How does a binder grip a site where a polar loop runs straight into a hydrophobic stretch of strand? The DUF5348 domain-containing protein of Clostridium paraputrificum poses this problem with a histidine and an aspartate beside a leucine and a tryptophan. Covering nonpolar groups generally pays, but polar groups stripped of water need new partners.

Target sequence: MVGILAYNKTLNKYGILVHDLWSIKGLNHGAGIEVYLDGDWRKDHIQYDDQNGEWYLVHSKLRGHKLENIKVRY

Starting binder, a 117-residue nanobody: EVQLVESGGGLVQTGGSLRLSCTASGSLSIFSAMGWYRQVPGTQYELVAGIKSDGDAAYEDSVKGRFTISRDNAKNTLYLQMNSLKPEDTGMYYCAGKQRGVEGQSWGQGTQVTVSS

Predicted structure:
Amino acid sequence: MVGILAYNKTLNKYGILVHDLWSIKGLNHGAGIEVYLDGDWRKDHIQYDDQNGEWYLVHSKLRGHKLENIKVRY
Amino acid sequence: EVQLVESGGGLVQTGGSLRLSCTASGSLSIFSAMGWYRQVPGTQYELVAGIKSDGDAAYEDSVKGRFTISRDNAKNTLYLQMNSLKPEDTGMYYCAGKQRGVEGQSWGQGTQVTVSS
């Protein structure tokens, strides 16, 4: 399924929306996903940075609110 | 608050068909998107199919070509046509709707679908 990353305030996690519906309510630390960046699908991992209190993508290095609306598939 | 009520579940043999209905107590037009979820006990809810207000639909890969989501705004009803049913389609099926600008999703209470071999 293809969707977008969105912050789920109830869980304090990023989840995946498909047609504005939660397909995944909250991704766990270390979860693998593919992200669409610069015209390509790239394998990545989402993780939580305890020191800065924000989620980030390990390989693309995008962080915090910049994760919103990233196109993903899983 | 708009209430969603599912119906049409039941016991069916492998290869059979069922049509699920989800009737809203108010207008479906308040929902920017609606969908069907299913859950096998002890597992997470799985989005099976979703449909936007413009009719654009998305499906989980395992149901593509077998399931069709549709909505009838005149009857305030969301449908899931399930064909070529398999035992792995067994589960509790929930209707859900998302209102623009409202946190969370509205959920029905579910209808059981059981597919026997």

All structures and binding outcomes here come from computation, and none is measured.

At the start, the binder's framework residue Tyr37 and CDR3 residue Gln105 hydrogen-bond to the backbone of target Trp22, while framework Leu47 rests against target Met1, Val18, Leu21 and Ser23. Each candidate changes binder residues in the template, the best design so far.

## Candidate 1: CDR1 and CDR2

Ala33Leu in CDR1 comes with Gly50Tyr, Lys52Leu and Asp56Ser in CDR2. Ala33 rests on target Leu21 and Lys52 on target His19. Gly50 grazes both, and Asp56 grazes the histidine.

For binding the target, the prediction is unfavorable. The model cannot place this variant reliably, so the template stays. Added bulk may crowd the site, but no single change can be blamed.

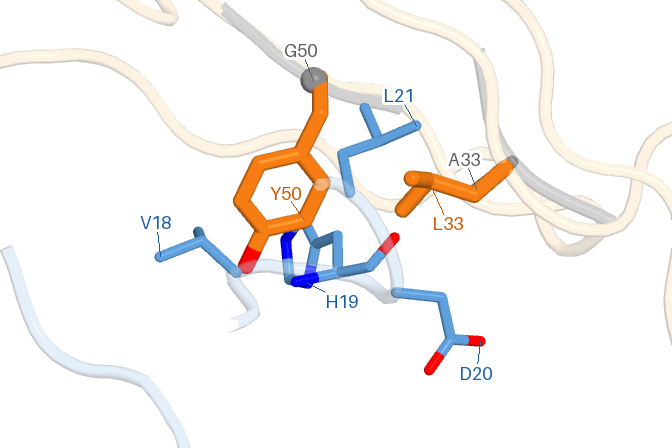
Ala33Leu and Gly50Tyr are laid onto the earlier pose, with old side chains gray, new ones orange and target Val18, His19, Asp20 and Leu21 blue. Each close-up shows one of several predicted models, with close polar atoms joined by dashes; the text goes by what most predictions agree on, which may be fewer bonds.

## Candidate 2: serine at 50

Gly50Ser adds a small polar side chain where glycine only brushes target His19 and Leu21.

The variant shows far better predicted binding and becomes the template. Ser50 lies against His19 and hydrogen-bonds to it, and binder Asp56 gains a hydrogen bond there too. Binder Ala33 loses its packing on Leu21, and Ala58 its packing on His19. A histidine ring can both donate and accept hydrogen bonds, and satisfying it probably outweighs those losses.

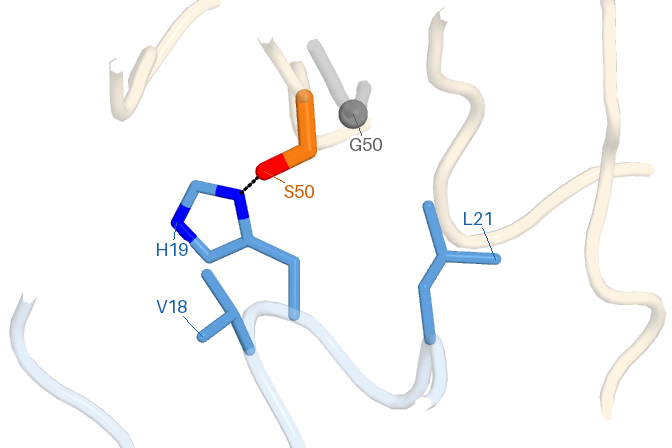
Gly50Ser is shown with target Val18, His19 and Leu21.

## Candidate 3: arginine at 56

Asp56Arg reverses the charge of a residue that hydrogen-bonds to target His19.

Applied to this binder, the change is predicted to be detrimental, and it is dropped. Arg56 hardly contacts the histidine, which likely prefers a short, negative acceptor to a long cation.

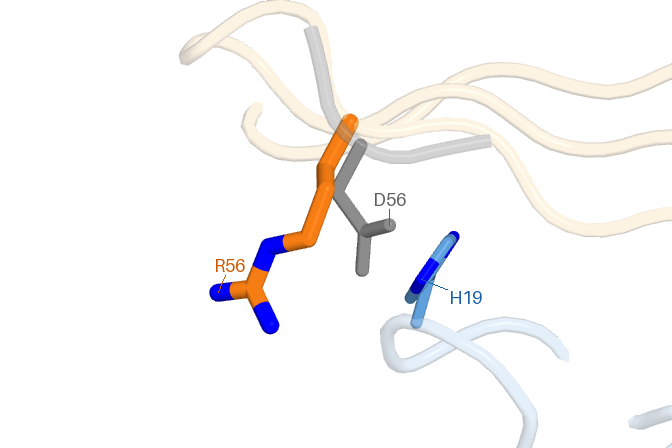
Asp56Arg is shown with target His19.

## Candidate 4: positions 33 and 56

Ala33Leu and Asp56Ser alter two neighbors of target His19: Ala33 now rests against it, and Asp56 hydrogen-bonds to it.

Against the template, the variant ranks far lower for predicted binding and is discarded. No dependable pose emerges. Leucine may be too large, serine too short, or both.

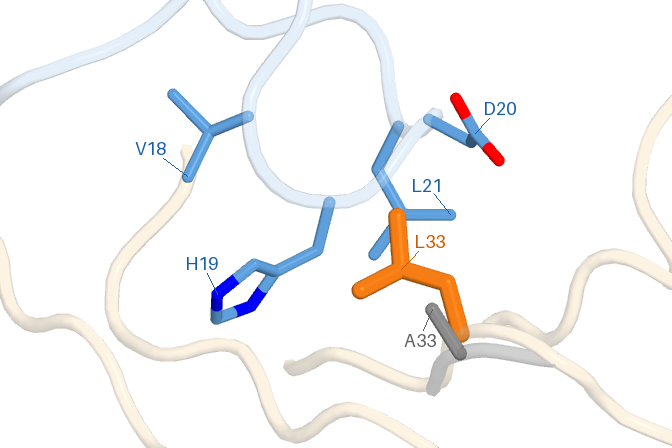
Ala33Leu is laid onto the earlier pose beside target Val18, His19, Asp20 and Leu21.

## Candidate 5: isoleucine at 50

Ser50Ile puts a branched hydrocarbon in place of the serine that touches and hydrogen-bonds to target His19.

Here is the prediction: it binds far worse, so serine stays. Its placement is uncertain, but isoleucine's side chain cannot hydrogen-bond and probably needs too much room.

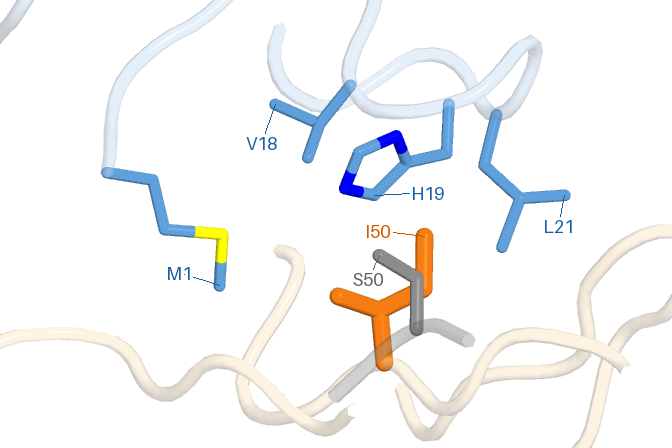
Ser50Ile is shown with target Met1, Val18, His19 and Leu21.

## Candidate 6: histidine at 50

Ser50His exchanges the hydroxyl bonded to target His19 for a polar ring.

With this change, the modelled interaction is badly undermined, and the template stands. No trustworthy pose is found. Since histidine can hydrogen-bond, size or geometry is the likelier obstacle.

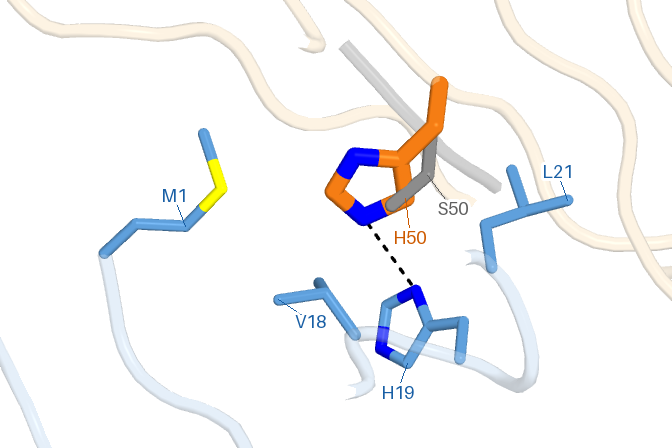
Ser50His is shown with target Met1, Val18, His19 and Leu21.

## Candidate 7: asparagine at 50

Ser50Asn offers target His19 an amide in place of its hydroxyl partner.

The computed effect on binding is strongly unfavorable, and serine is retained. Asn50 does hydrogen-bond to His19, and it presses against both that residue and target Leu21, but binder Asp56 loses its bond. The larger side chain may disturb the arrangement that lets both partners reach the histidine.

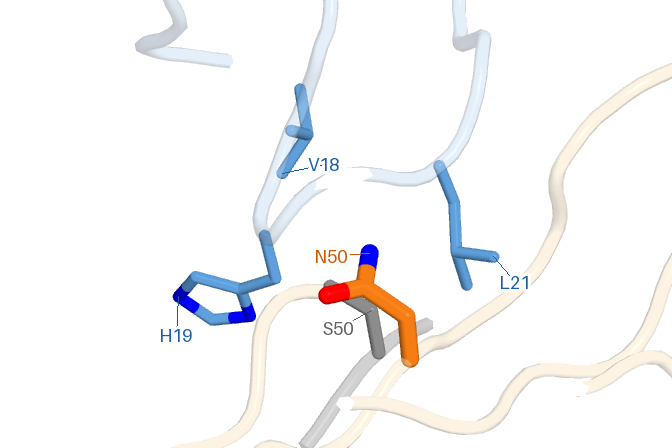
Ser50Asn is shown with target Val18, His19 and Leu21.

## Candidate 8: positions 56 and 59

Asp56Asn is paired with Tyr59Glu in CDR2. Asp56 hydrogen-bonds to target His19, while Tyr59 skims target Met1.

The variant shows poorer predicted binding and is set aside. Asn56 only grazes His19, and Glu59 remains marginal at Met1. Losing the carboxylate at 56 is a plausible cause, although the glutamate may contribute.

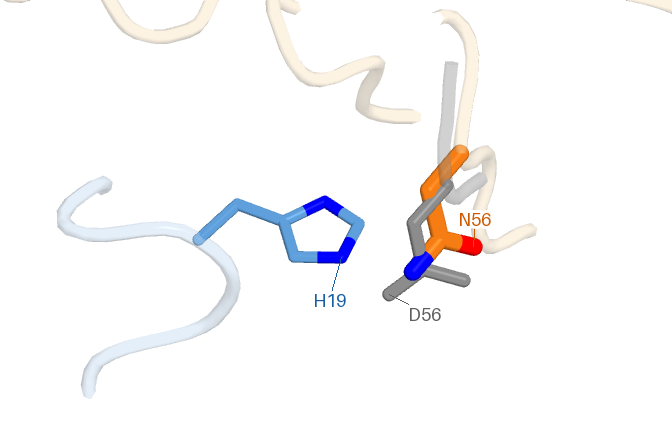
Asp56Asn is shown with target His19.

## Candidate 9: CDR1 and CDR2 together

Gly35Tyr, Lys52Ser, Asp56Tyr and Ala58Gln arrive together. Gly35 brushes target Leu21, and Ala58 brushes target Val18 and His19. Lys52 rests on that histidine, and Asp56 hydrogen-bonds to it.

In this binder, the set is predicted to be highly detrimental and is not kept. Without a reliable pose, crowding and lost polar contacts are only possibilities.

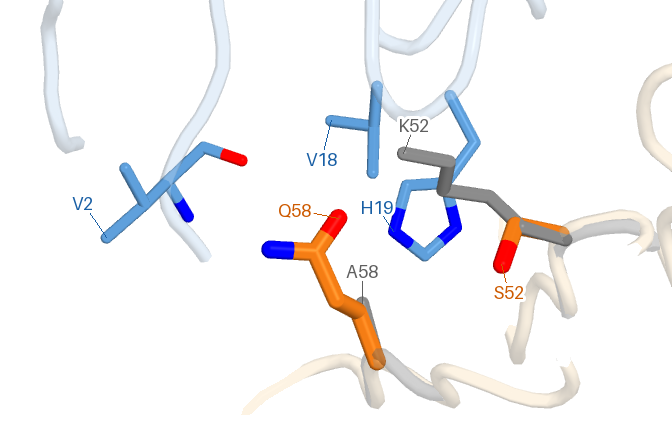
Ala58Gln and Lys52Ser are laid onto the earlier pose beside target Val2, Val18 and His19.

## Candidate 10: phenylalanine at 51

Ile51Phe makes a CDR2 residue aromatic where isoleucine scarcely reaches target His19.

Compared with the template, the variant ranks lower for predicted binding and is dropped. Phe51 is just as peripheral, while binder Asp56 gains packing against His19. These contacts do not explain the decline.

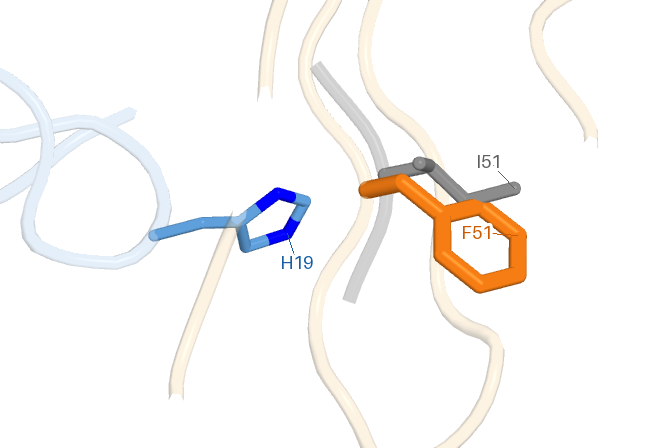
Ile51Phe is shown with target His19.

## Candidate 11: positions 50 and 58

Ser50Arg comes with Ala58Val. Ser50 touches and hydrogen-bonds to target His19, and Ala58 grazes target Val18 and His19.

The upshot is that this variant is expected to bind far worse, leaving the template in place. It has no convincing pose. Arginine probably overfills the serine's space, though valine's share is unknown.

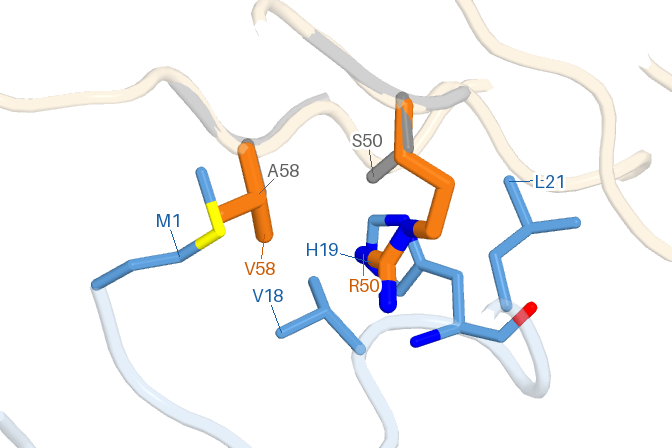
Ser50Arg and Ala58Val are laid onto the earlier pose beside target Met1, Val18, His19 and Leu21.

## Candidate 12: positions 51 and 52

Ile51Gln and Lys52Arg change adjacent residues. Ile51 skims target His19, and Lys52 lies against it.

Owing to this pair, the modelled interaction is reinforced, and both changes enter the template. Gln51 still only skims His19, and Arg52 packs as lysine does, so the contacts leave the gain unexplained.

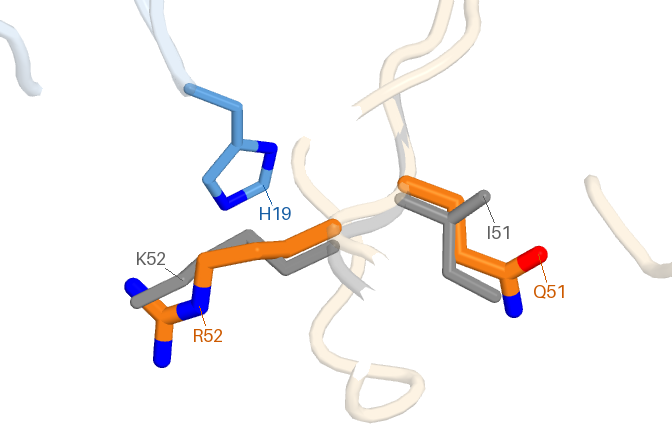
Lys52Arg and Ile51Gln are shown with target His19.

## Candidate 13: positions 50 and 52

Ser50Leu and Arg52Thr replace, respectively, a hydrogen-bond partner and a packing partner of target His19.

For binding, the pair is computed to be very unfavorable, and neither is kept. Leu50 packs against target Val18, His19 and Leu21, Thr52 against His19, and binder Ala33 against Leu21. However, the hydrogen bonds from positions 50 and 56 both vanish. Extra nonpolar contact seems a poor substitute for satisfying the histidine.

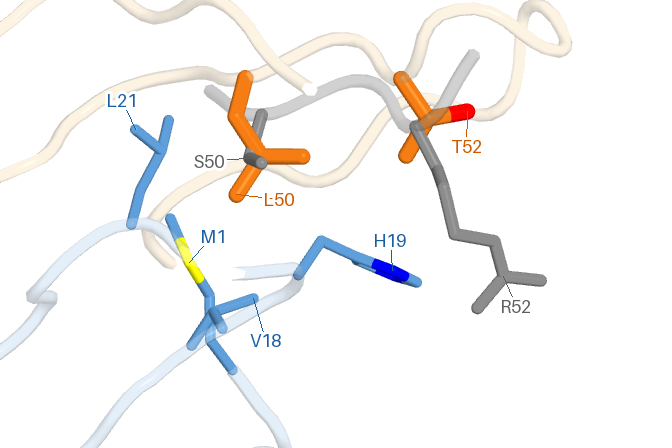
Ser50Leu and Arg52Thr are shown with target Met1, Val18, His19 and Leu21.

## Candidate 14: all three CDRs

This candidate combines Ala33Gly, Met34Ile, Tyr59Leu and Glu103Lys. Ala33 rests on target His19, Met34 grazes target Leu21, and Tyr59 grazes target Met1. Glu103, in CDR3, makes no lasting contact.

The variant shows better predicted binding, and all four changes are carried forward. Gly33 only brushes His19 and Leu21, and the other three keep their marginal roles, but binder Ser32 gains a hydrogen bond to target Asp20. Glycine may let CDR1 settle closer, and lysine may suit the aspartate's charge from a distance, but neither effect is isolated.

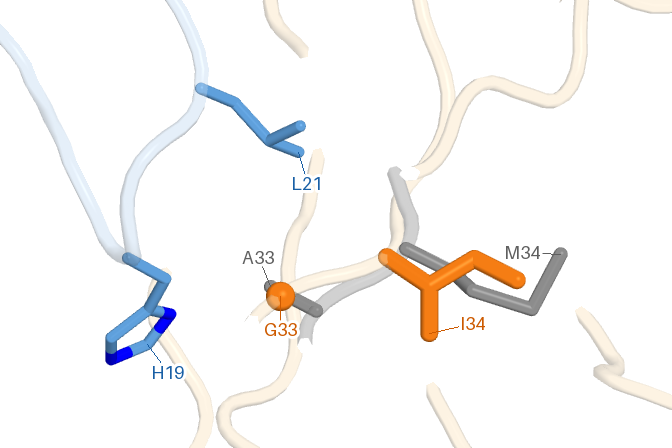
Ala33Gly and Met34Ile are shown with target His19 and Leu21.

## Candidate 15: aspartate at 33

Gly33Asp adds a carboxylate where glycine lightly touches target His19 and Leu21.

Applied here, it is predicted to be severely detrimental to binding, so glycine stays. Asp33 presses against target His19, Asp20 and Leu21, bringing two negative charges together. Asp20 loses its hydrogen bond from binder Ser32 and its packing with binder Lys98. Repulsion is the likely cause, perhaps with crowding.

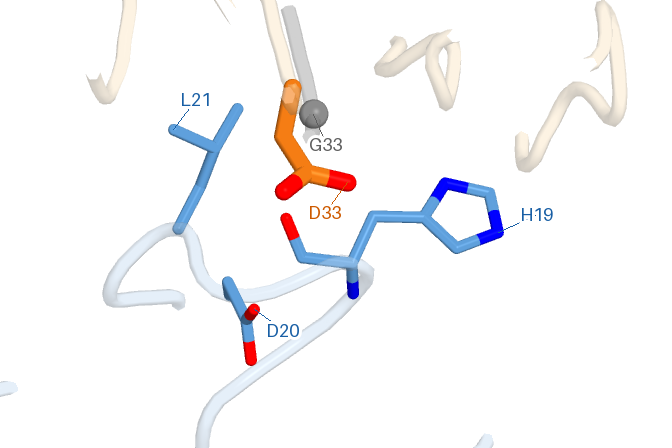
Gly33Asp is shown with target His19, Asp20 and Leu21.

## Candidate 16: asparagine at 52

Arg52Asn shortens and neutralizes a side chain lying against target His19.

Set beside the template, the variant ranks about equally for predicted binding, and arginine is kept. Asn52 still packs against His19, suggesting that positive charge is dispensable here. Binder Asp56 loses its hydrogen bond without evident cost, so that bond alone may not explain why aspartate is favored at 56.

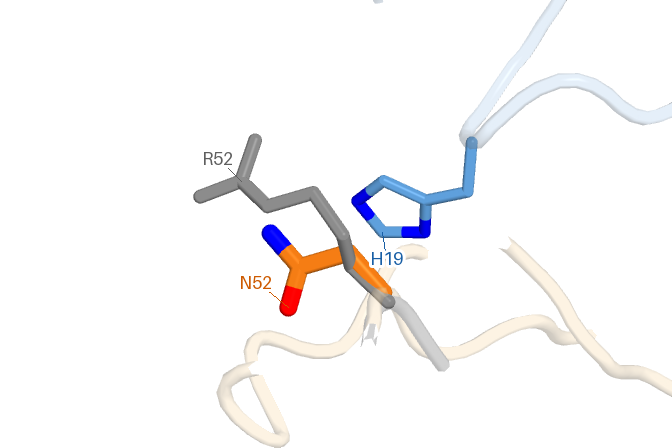
Arg52Asn is shown with target His19.

## The resulting design

The best design is candidate 14, which ranks far above the start for predicted binding and has a confidently modelled interface. It carries Ala33Gly, Met34Ile, Gly50Ser, Ile51Gln, Lys52Arg, Tyr59Leu and Glu103Lys.

Final sequence: EVQLVESGGGLVQTGGSLRLSCTASGSLSIFSGIGWYRQVPGTQYELVASQRSDGDAALEDSVKGRFTISRDNAKNTLYLQMNSLKPEDTGMYYCAGKQRGVKGQSWGQGTQVTVSS

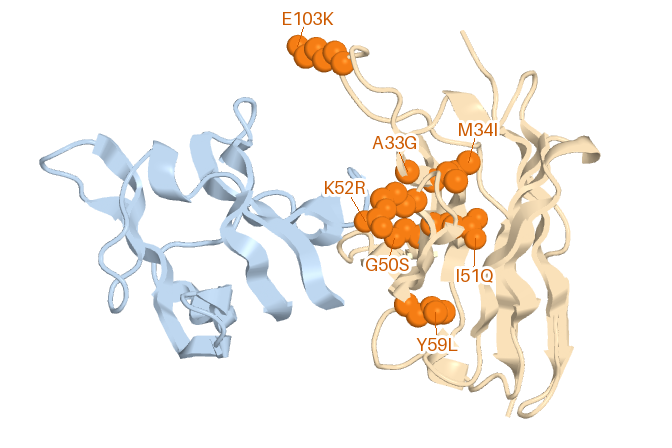
The whole final complex shows the target in pale blue and the binder in pale orange, with side chains that differ from the start as orange spheres.

## What this target wants

The predictions favor compact polar partners for target His19. Serine at binder position 50 has the clearest support, joined by aspartate at 56. Position 52 packs against the histidine and accepts arginine or asparagine about equally.

Around target Asp20, the favored design supplies a hydrogen bond from Ser32, packing from Lys98 and a salt bridge from Arg100, with a small, uncharged residue at 33. Along the strands, binder Tyr37 and Gln105 bond to the backbone of target Trp22, while binder Leu47 covers target Met1, Leu21 and Ser23. Apart from 33, these positions are never varied, so their importance is inferred from the modelled contacts.

The predictions argue against enlarging Ser50, replacing Asp56, putting phenylalanine at 51 or placing negative charge beside target Asp20. Above all, they disfavor trading the histidine's small polar partners for bulk.